# Designing a minibinder against an XRE family transcriptional regulator

The target was a transcriptional regulator of the XRE family. Its site combined a helical surface rich in arginine and alanine with a face of β-strands and neighboring loops. The binder was a helical miniprotein of 94 residues.

Target sequence: MSTADEGPRPAGSAATGSDRRPAGTAAADRDRRRTSSAAAAAGAQIQRLRRQRGMSQAELARRTGLSKATLSQLEAGMGNPTIDTLDAVAVALAVPLTDLLTRAGDPGVVHLPATAAAGDGPTRELLRRISGGHSLEIWRLRLPPETAVDGVPHAPGTTEHLLLASGHLVAGPADDPRGLEPGDMLAFAGDAPHCYRTGDLPADVTVVIASPVAG

Starting binder sequence: SNVDKIYEEFKSNLEYDEDNKDMAELAMKIMYEKVSSRFPDEEIIAEIFEKGMELVKDFLDKIDEAGDDFDEESLYDLLEEFEDSLSFVMFQYI

The predicted pose of the binder on its target:
Amino acid sequence: MSTADEGPRPAGSAATGSDRRPAGTAAADRDRRRTSSAAAAAGAQIQRLRRQRGMSQAELARRTGLSKATLSQLEAGMGNPTIDTLDAVAVALAVPLTDLLTRAGDPGVVHLPATAAAGDGPTRELLRRISGGHSLEIWRLRLPPETAVDGVPHAPGTTEHLLLASGHLVAGPADDPRGLEPGDMLAFAGDAPHCYRTGDLPADVTVVIASPVAG
Amino acid sequence: SNVDKIYEEFKSNLEYDEDNKDMAELAMKIMYEKVSSRFPDEEIIAEIFEKGMELVKDFLDKIDEAGDDFDEESLYDLLEEFEDSLSFVMFQYI
Repeated sequence: MSTADEGPRPAGSAATGSDRRPAGTAAADRDRRRTSSAAAAAGAQIQRLRRQRGMSQAELARRTGLSKATLSQLEAGMGNPTIDTLDAVAVALAVPLTDLLTRAGDPGVVHLPATAAAGDGPTRELLRRISGGHSLEIWRLRLPPETAVDGVPHAPGTTEHLLLASGHLVAGPADDPRGLEPGDMLAFAGDAPHCYRTGDLPADVTVVIASPVAG
Repeated sequence: SNVDKIYEEFKSNLEYDEDNKDMAELAMKIMYEKVSSRFPDEEIIAEIFEKGMELVKDFLDKIDEAGDDFDEESLYDLLEEFEDSLSFVMFQYI
């Protein structure tokens, strides 16, 4: 009775099933779900940027090698595109990939309360990033007295704009720096050597960096 | 290009779990595009990439922390944080 009831001892499918690597399959499923979040994030923005350029879905599909049906799903926030697909769309729209993945729509009124300077070194605050066509960044730069910063040349076509709120600042092209008083604005080519210097007073300056979109 | 070779070396050294494969690729592509479009100097690009790898890892860690709650809204927030952090690193080279 007891020995006959054991039945066959297959090392078969049940044992192999438990020994498989389901984490690899489960990890691939999680990866696809996370990429679906990127598709959902990108859909409205792709449509907005395409329409701003007067481009039809059929034309964008041709430029990217996508079917019109696939592009229509993508604009609806559906599907599971690869990151390479999203990048190809960004290239076809002549925007950085991150521009596809920003919230669409009007942010409304943005109010950033002033903050106190931290410590006795330079303090840097990003106030705004504006995308589309150009990359615009608005920074607050606070320099202590007796500070000199040698600017690093940026990519061709980059410009810098300085608005001095308080103190005194000598800034601009390394071979033609200019003295600024509070209320002054200076604009110069950021793609060449440039500098920022303080004397006896600290400086509080707004810096706007405008960069062309790579293309 | 030399920048592409530098980038591929950093990319090959990035460690991440398989469930972050596409998000790792996304973060690396964003870093490549933003840094290489701002700076022509390969040594500066490499210095920024080195610092940026910690930001990529932090981005991936925060995705893992979100777990099953990860969605398009959390992706917007994490990408904005990643971009802001990368901008702080780049602005040190003003």

All structures and binding effects described here were computed, and none was measured. Each mutant was compared with the parent sequence, meaning the best design up to that point.

## 1. Y76I

Binder Y76, in helix 4, hydrogen-bonded to the backbone of target A41 and touched target L101, T102 and R103. Y76I left predicted binding essentially unchanged and was not kept. Isoleucine lost the hydrogen bond and the L101 contact, suggesting that neither was essential.

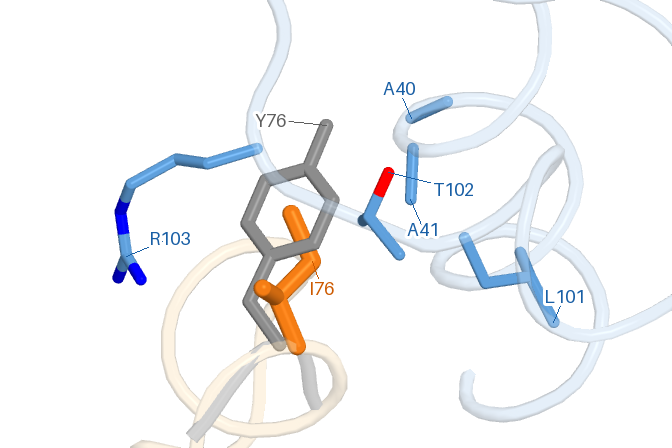
Y76I, with the old side chain gray, the new one orange, and target A41, L101, T102 and R103 blue. In every panel, a dashed line is a polar contact in that particular model; a bond that most other predictions lack is treated as absent in the text.

## 2. D22S

Binder D22, in helix 2, hydrogen-bonded to target T35 but lay near the like charge of target D31. Relative to the parent sequence, D22S made a better predicted binder and was carried forward. Serine gave up T35 and added a hydrogen bond to D31. A small neutral side chain probably helped by replacing repulsion with a favorable polar contact.

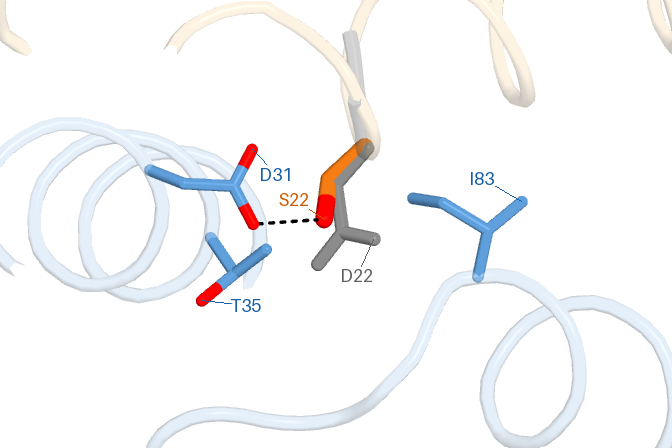
D22S beside target D31, T35 and I83.

## 3. E83Q

Binder E83, in helix 4, touched target T98 and formed a salt bridge with target R129. Set against the parent sequence, E83Q was indistinguishable in computed binding and was dropped. Glutamine touched both residues without the bridge, so that charge pair apparently contributed little.

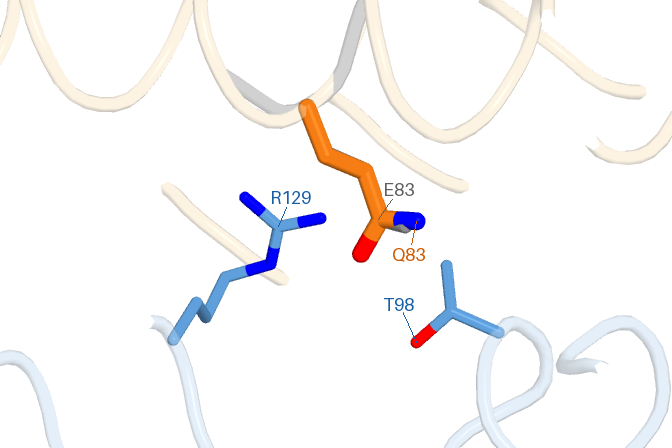
E83Q beside target T98 and R129.

## 4. E25L and K34M

In binder helix 2, E25 rested against target I83, and K34 lay near the positive target R129. The double mutant's predicted affinity rose above that of the parent sequence, and both mutations were kept. L25 retained I83, while M34 made no steady target contact. Leucine may have suited its nonpolar neighbor better, and methionine may have relieved repulsion, but neither was tested alone.

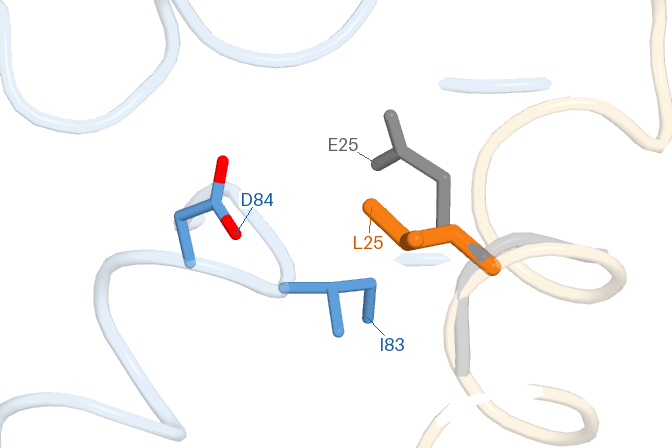
E25L beside target I83 and D84.

## 5. E83L

Binder E83 still formed its salt bridge with target R129. E83L was expected to leave the complex about as stable, and was set aside. Leucine lay against target T98 and R129, while binder E80 took over the bridge, perhaps compensating for the lost charge.

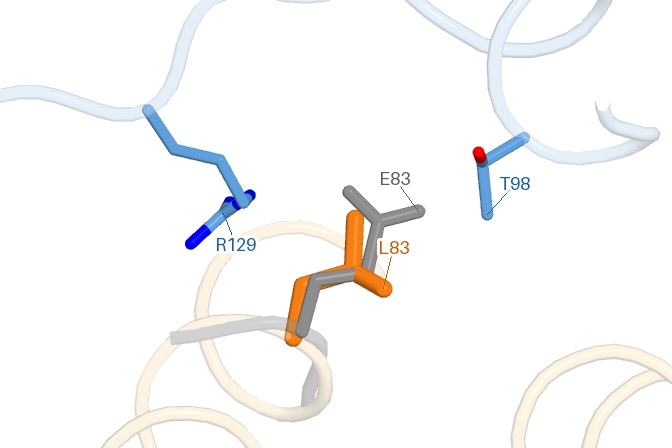
E83L beside target T98 and R129.

## 6. L75F and E83L

In binder helix 4, L75 touched target A38, and E83 paired with target R129. Together, L75F and E83L left modelled binding about the same, so the parent sequence stood. F75 additionally reached target A41 and L101, and L83 touched target T98. The wider nonpolar contact brought no evident gain.

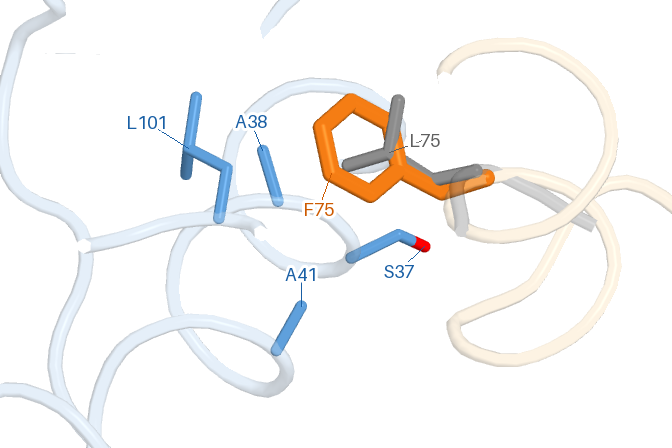
L75F among target S37, A38, A41 and L101.

## 7. S37I, L79Y, E83F and I94N

Binder S37, in helix 2, grazed target A155 and A214, while L79 and E83, in helix 4, met target L101 and R129, respectively. The binder's terminal I94 made backbone hydrogen bonds to target V152, H154 and H194 and nestled against target Y196 and V207.

Relative to the parent sequence, these mutations made a far poorer predicted binder and were discarded. The mutant could not be placed reliably on the target, so its contacts offered no explanation. Crowding by larger side chains or loss of the nonpolar I94 was plausible, but no single mutation could be blamed.

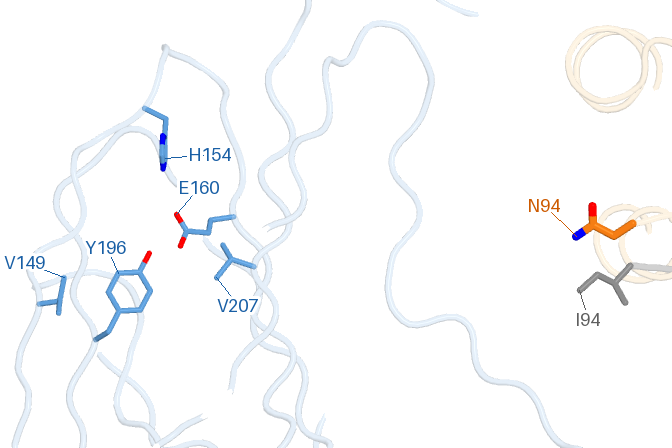
I94N with target V149, H154, E160, Y196 and V207.

## 8. K21E and F88L

Binder K21, in helix 2, touched target P8 and made a backbone hydrogen bond to target D31. Binder F88, in helix 4, lay against target R124 and W139. The mutant's computed binding proved indistinguishable from that of the parent sequence, and it was not kept. E21 lost P8 but preserved the backbone bond. L88 retained both partners, suggesting that an aromatic ring was dispensable there.

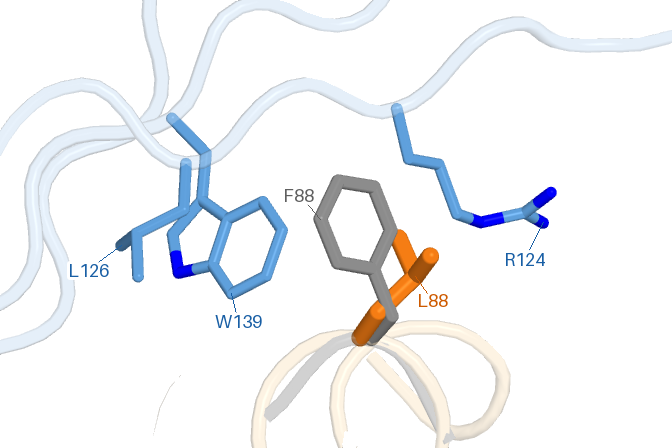
F88L beside target R124, L126 and W139.

## 9. E18L

Binder E18, in a loop, rested against target A27. The E18L mutant's predicted affinity stayed level with that of the parent sequence, which was retained. Leucine only brushed target A27 and D31, probably burying too little surface to matter.

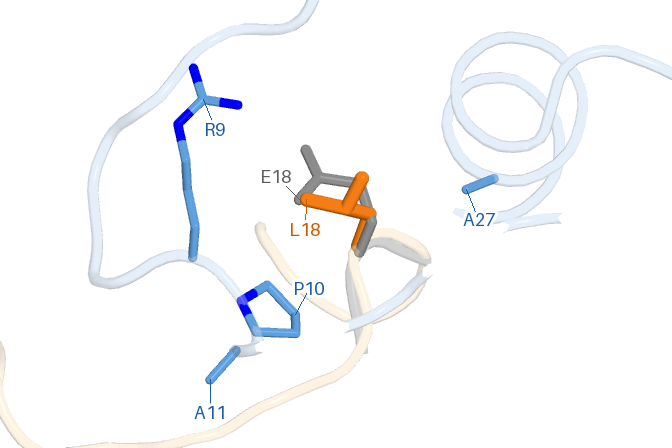
E18L with target R9, P10, A11 and A27.

## 10. K21Q

Binder K21 still contacted target P8 and D31. K21Q was expected to leave the complex's strength unchanged and was not adopted. Like glutamate before it, glutamine lost P8 and kept the backbone bond to D31, an interaction that seemed indifferent to side-chain charge.

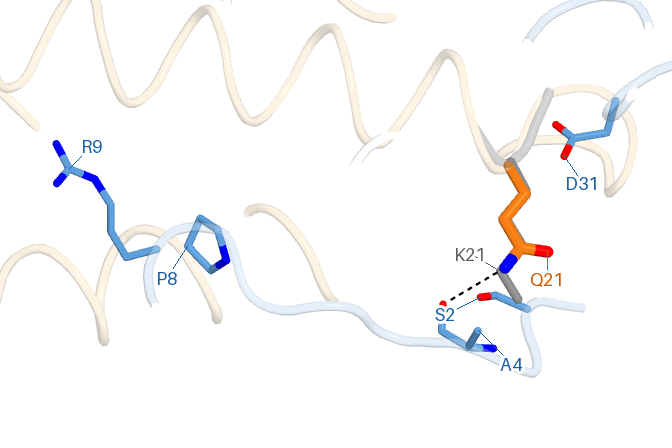
K21Q with target P8, R9 and D31.

## 11. E80H

Binder E80, in helix 4, made only glancing contact with target R103 and R129. E80H left predicted binding about the same and was dropped. Histidine merely skimmed R129, consistent with a peripheral role for this position in that parent sequence.

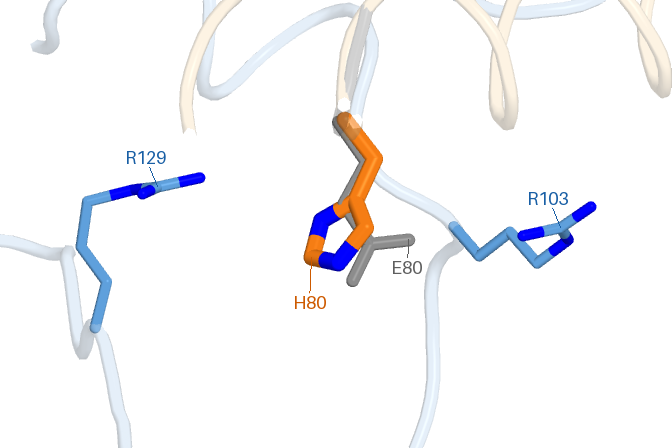
E80H near target R103 and R129.

## 12. D19A, I63D, Y76R and E83L

The binder's loop residue D19 formed salt bridges with target R30 and R34, and its I63, in helix 3, touched R34. Binder Y76 contacted target A41 and L101 through R103, while binder E83 paired with target R129. Relative to the parent sequence, the combination made a better predicted binder, and all four mutations were carried forward.

A19 lost its salt bridges, but D63 now bridged both arginines and made backbone hydrogen bonds to them. R76 kept target A41 and R103. L83 touched target T98 and R129, with binder E80 again supplying the bridge. Moving the negative charge from position 19 to 63 may have engaged the arginines better, although no mutant isolated that change. E83L alone had earlier made no clear difference.

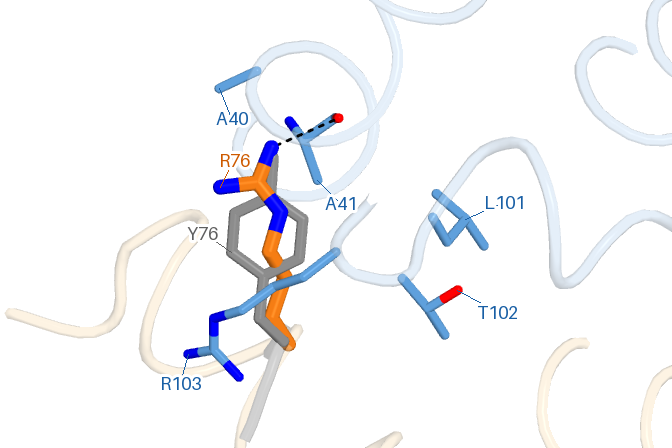
Y76R beside target A41, L101, T102 and R103.

## 13. D63Q and S87M

Binder D63 paired with target R30 and R34, and binder S87, in helix 4, touched target W139. Set against the parent sequence, the mutant showed inferior computed binding and was rejected. Q63 hydrogen-bonded to R34 but lost the salt bridges. M87 added target L126 and E137, while binder R38 and F39 lost their packing against target H154. Either the missing charge or disturbance from the bulkier methionine could have been responsible.

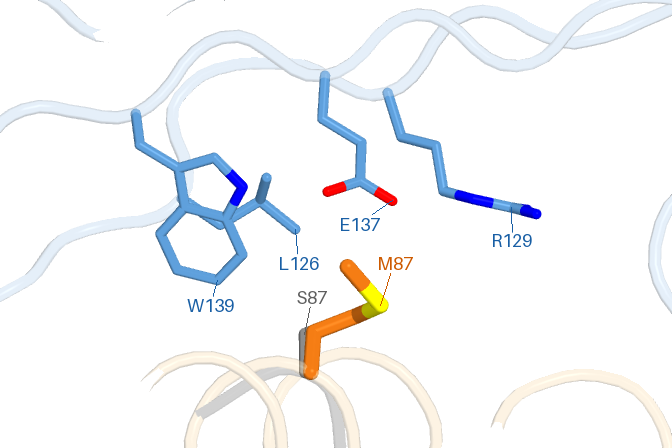
S87M among target L126, R129, E137 and W139.

## 14. E33Q and S37A

In binder helix 2, E33 touched target P96 and hydrogen-bonded to the backbone of target L97, while S37 grazed target A155. Predicted affinity stayed level with that of the parent sequence, and neither mutation was kept. Q33 preserved the L97 bond and exchanged P96 for a hydrogen bond to target D87, possibly an even trade. Binder A37 remained at the margin.

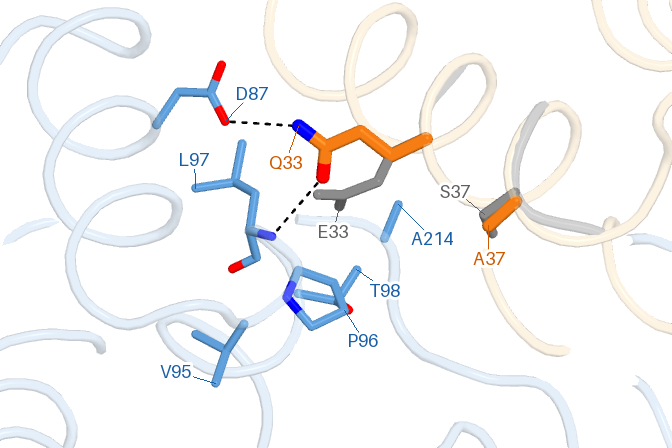
E33Q and S37A with target D87, P96, L97 and A214.

## 15. E18W and S22K

Binder E18 touched target A27, and binder S22 hydrogen-bonded to target D31. Together, E18W and S22K were expected to weaken the complex greatly, and were discarded. W18 reached target A27 and A28, and K22 formed a salt bridge with D31 and a hydrogen bond to target T35. However, binder K21 lost its backbone bond to D31, and binder L25 and K29 lost target I83. The larger side chains probably displaced helix 2, though their effects were not separated.

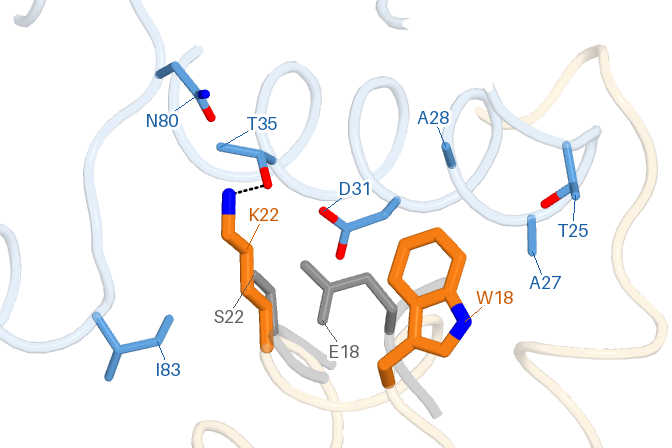
E18W and S22K with target A27, A28, D31, T35 and I83.

## The final design

The best design was mutant 12, which carried D19A, D22S, E25L, K34M, I63D, Y76R and E83L. Its predicted binding was far better than that of the starting design, and its interface was modelled with confidence.

Final binder sequence: SNVDKIYEEFKSNLEYDEANKSMALLAMKIMYEMVSSRFPDEEIIAEIFEKGMELVKDFLDKDDEAGDDFDEESLRDLLEEFLDSLSFVMFQYI

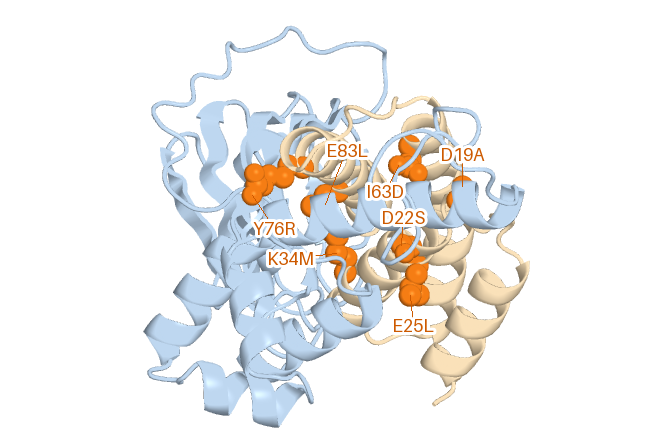
The final complex, with the target pale blue, the binder pale orange, and side chains that differ from the start as orange spheres.

## What this target wants from a binder

Along helix 2, the predictions favored a small, neutral hydrogen-bonding residue at binder position 22, the only gain traced to a single mutation. Nonpolar residues at 25 and 34 were favored as a pair. They also favored a combination that placed an acidic residue at 63, facing target R30 and R34.

Other parts of the modelled interface persisted but were never tested individually. Nonpolar binder L26, I30 and L79 covered the target patch of I83, L97, T98 and L101. Binder F91 met target W139 and I209, and binder I94 joined backbone hydrogen bonds with nonpolar packing. Binder K29 and R38 supplied positive charge to target acids, while binder E73, D77 and D84 paired with target arginines.

Binder positions 21, 33, 75, 76, 80, 83 and 88 tolerated substitution in at least some mutants. The predictions disfavored bulky residues at 18 and 22 together, loss of the charge at 63 alongside a larger residue at 87, and enlargement of 37, 79 and 83 alongside a polar residue at 94.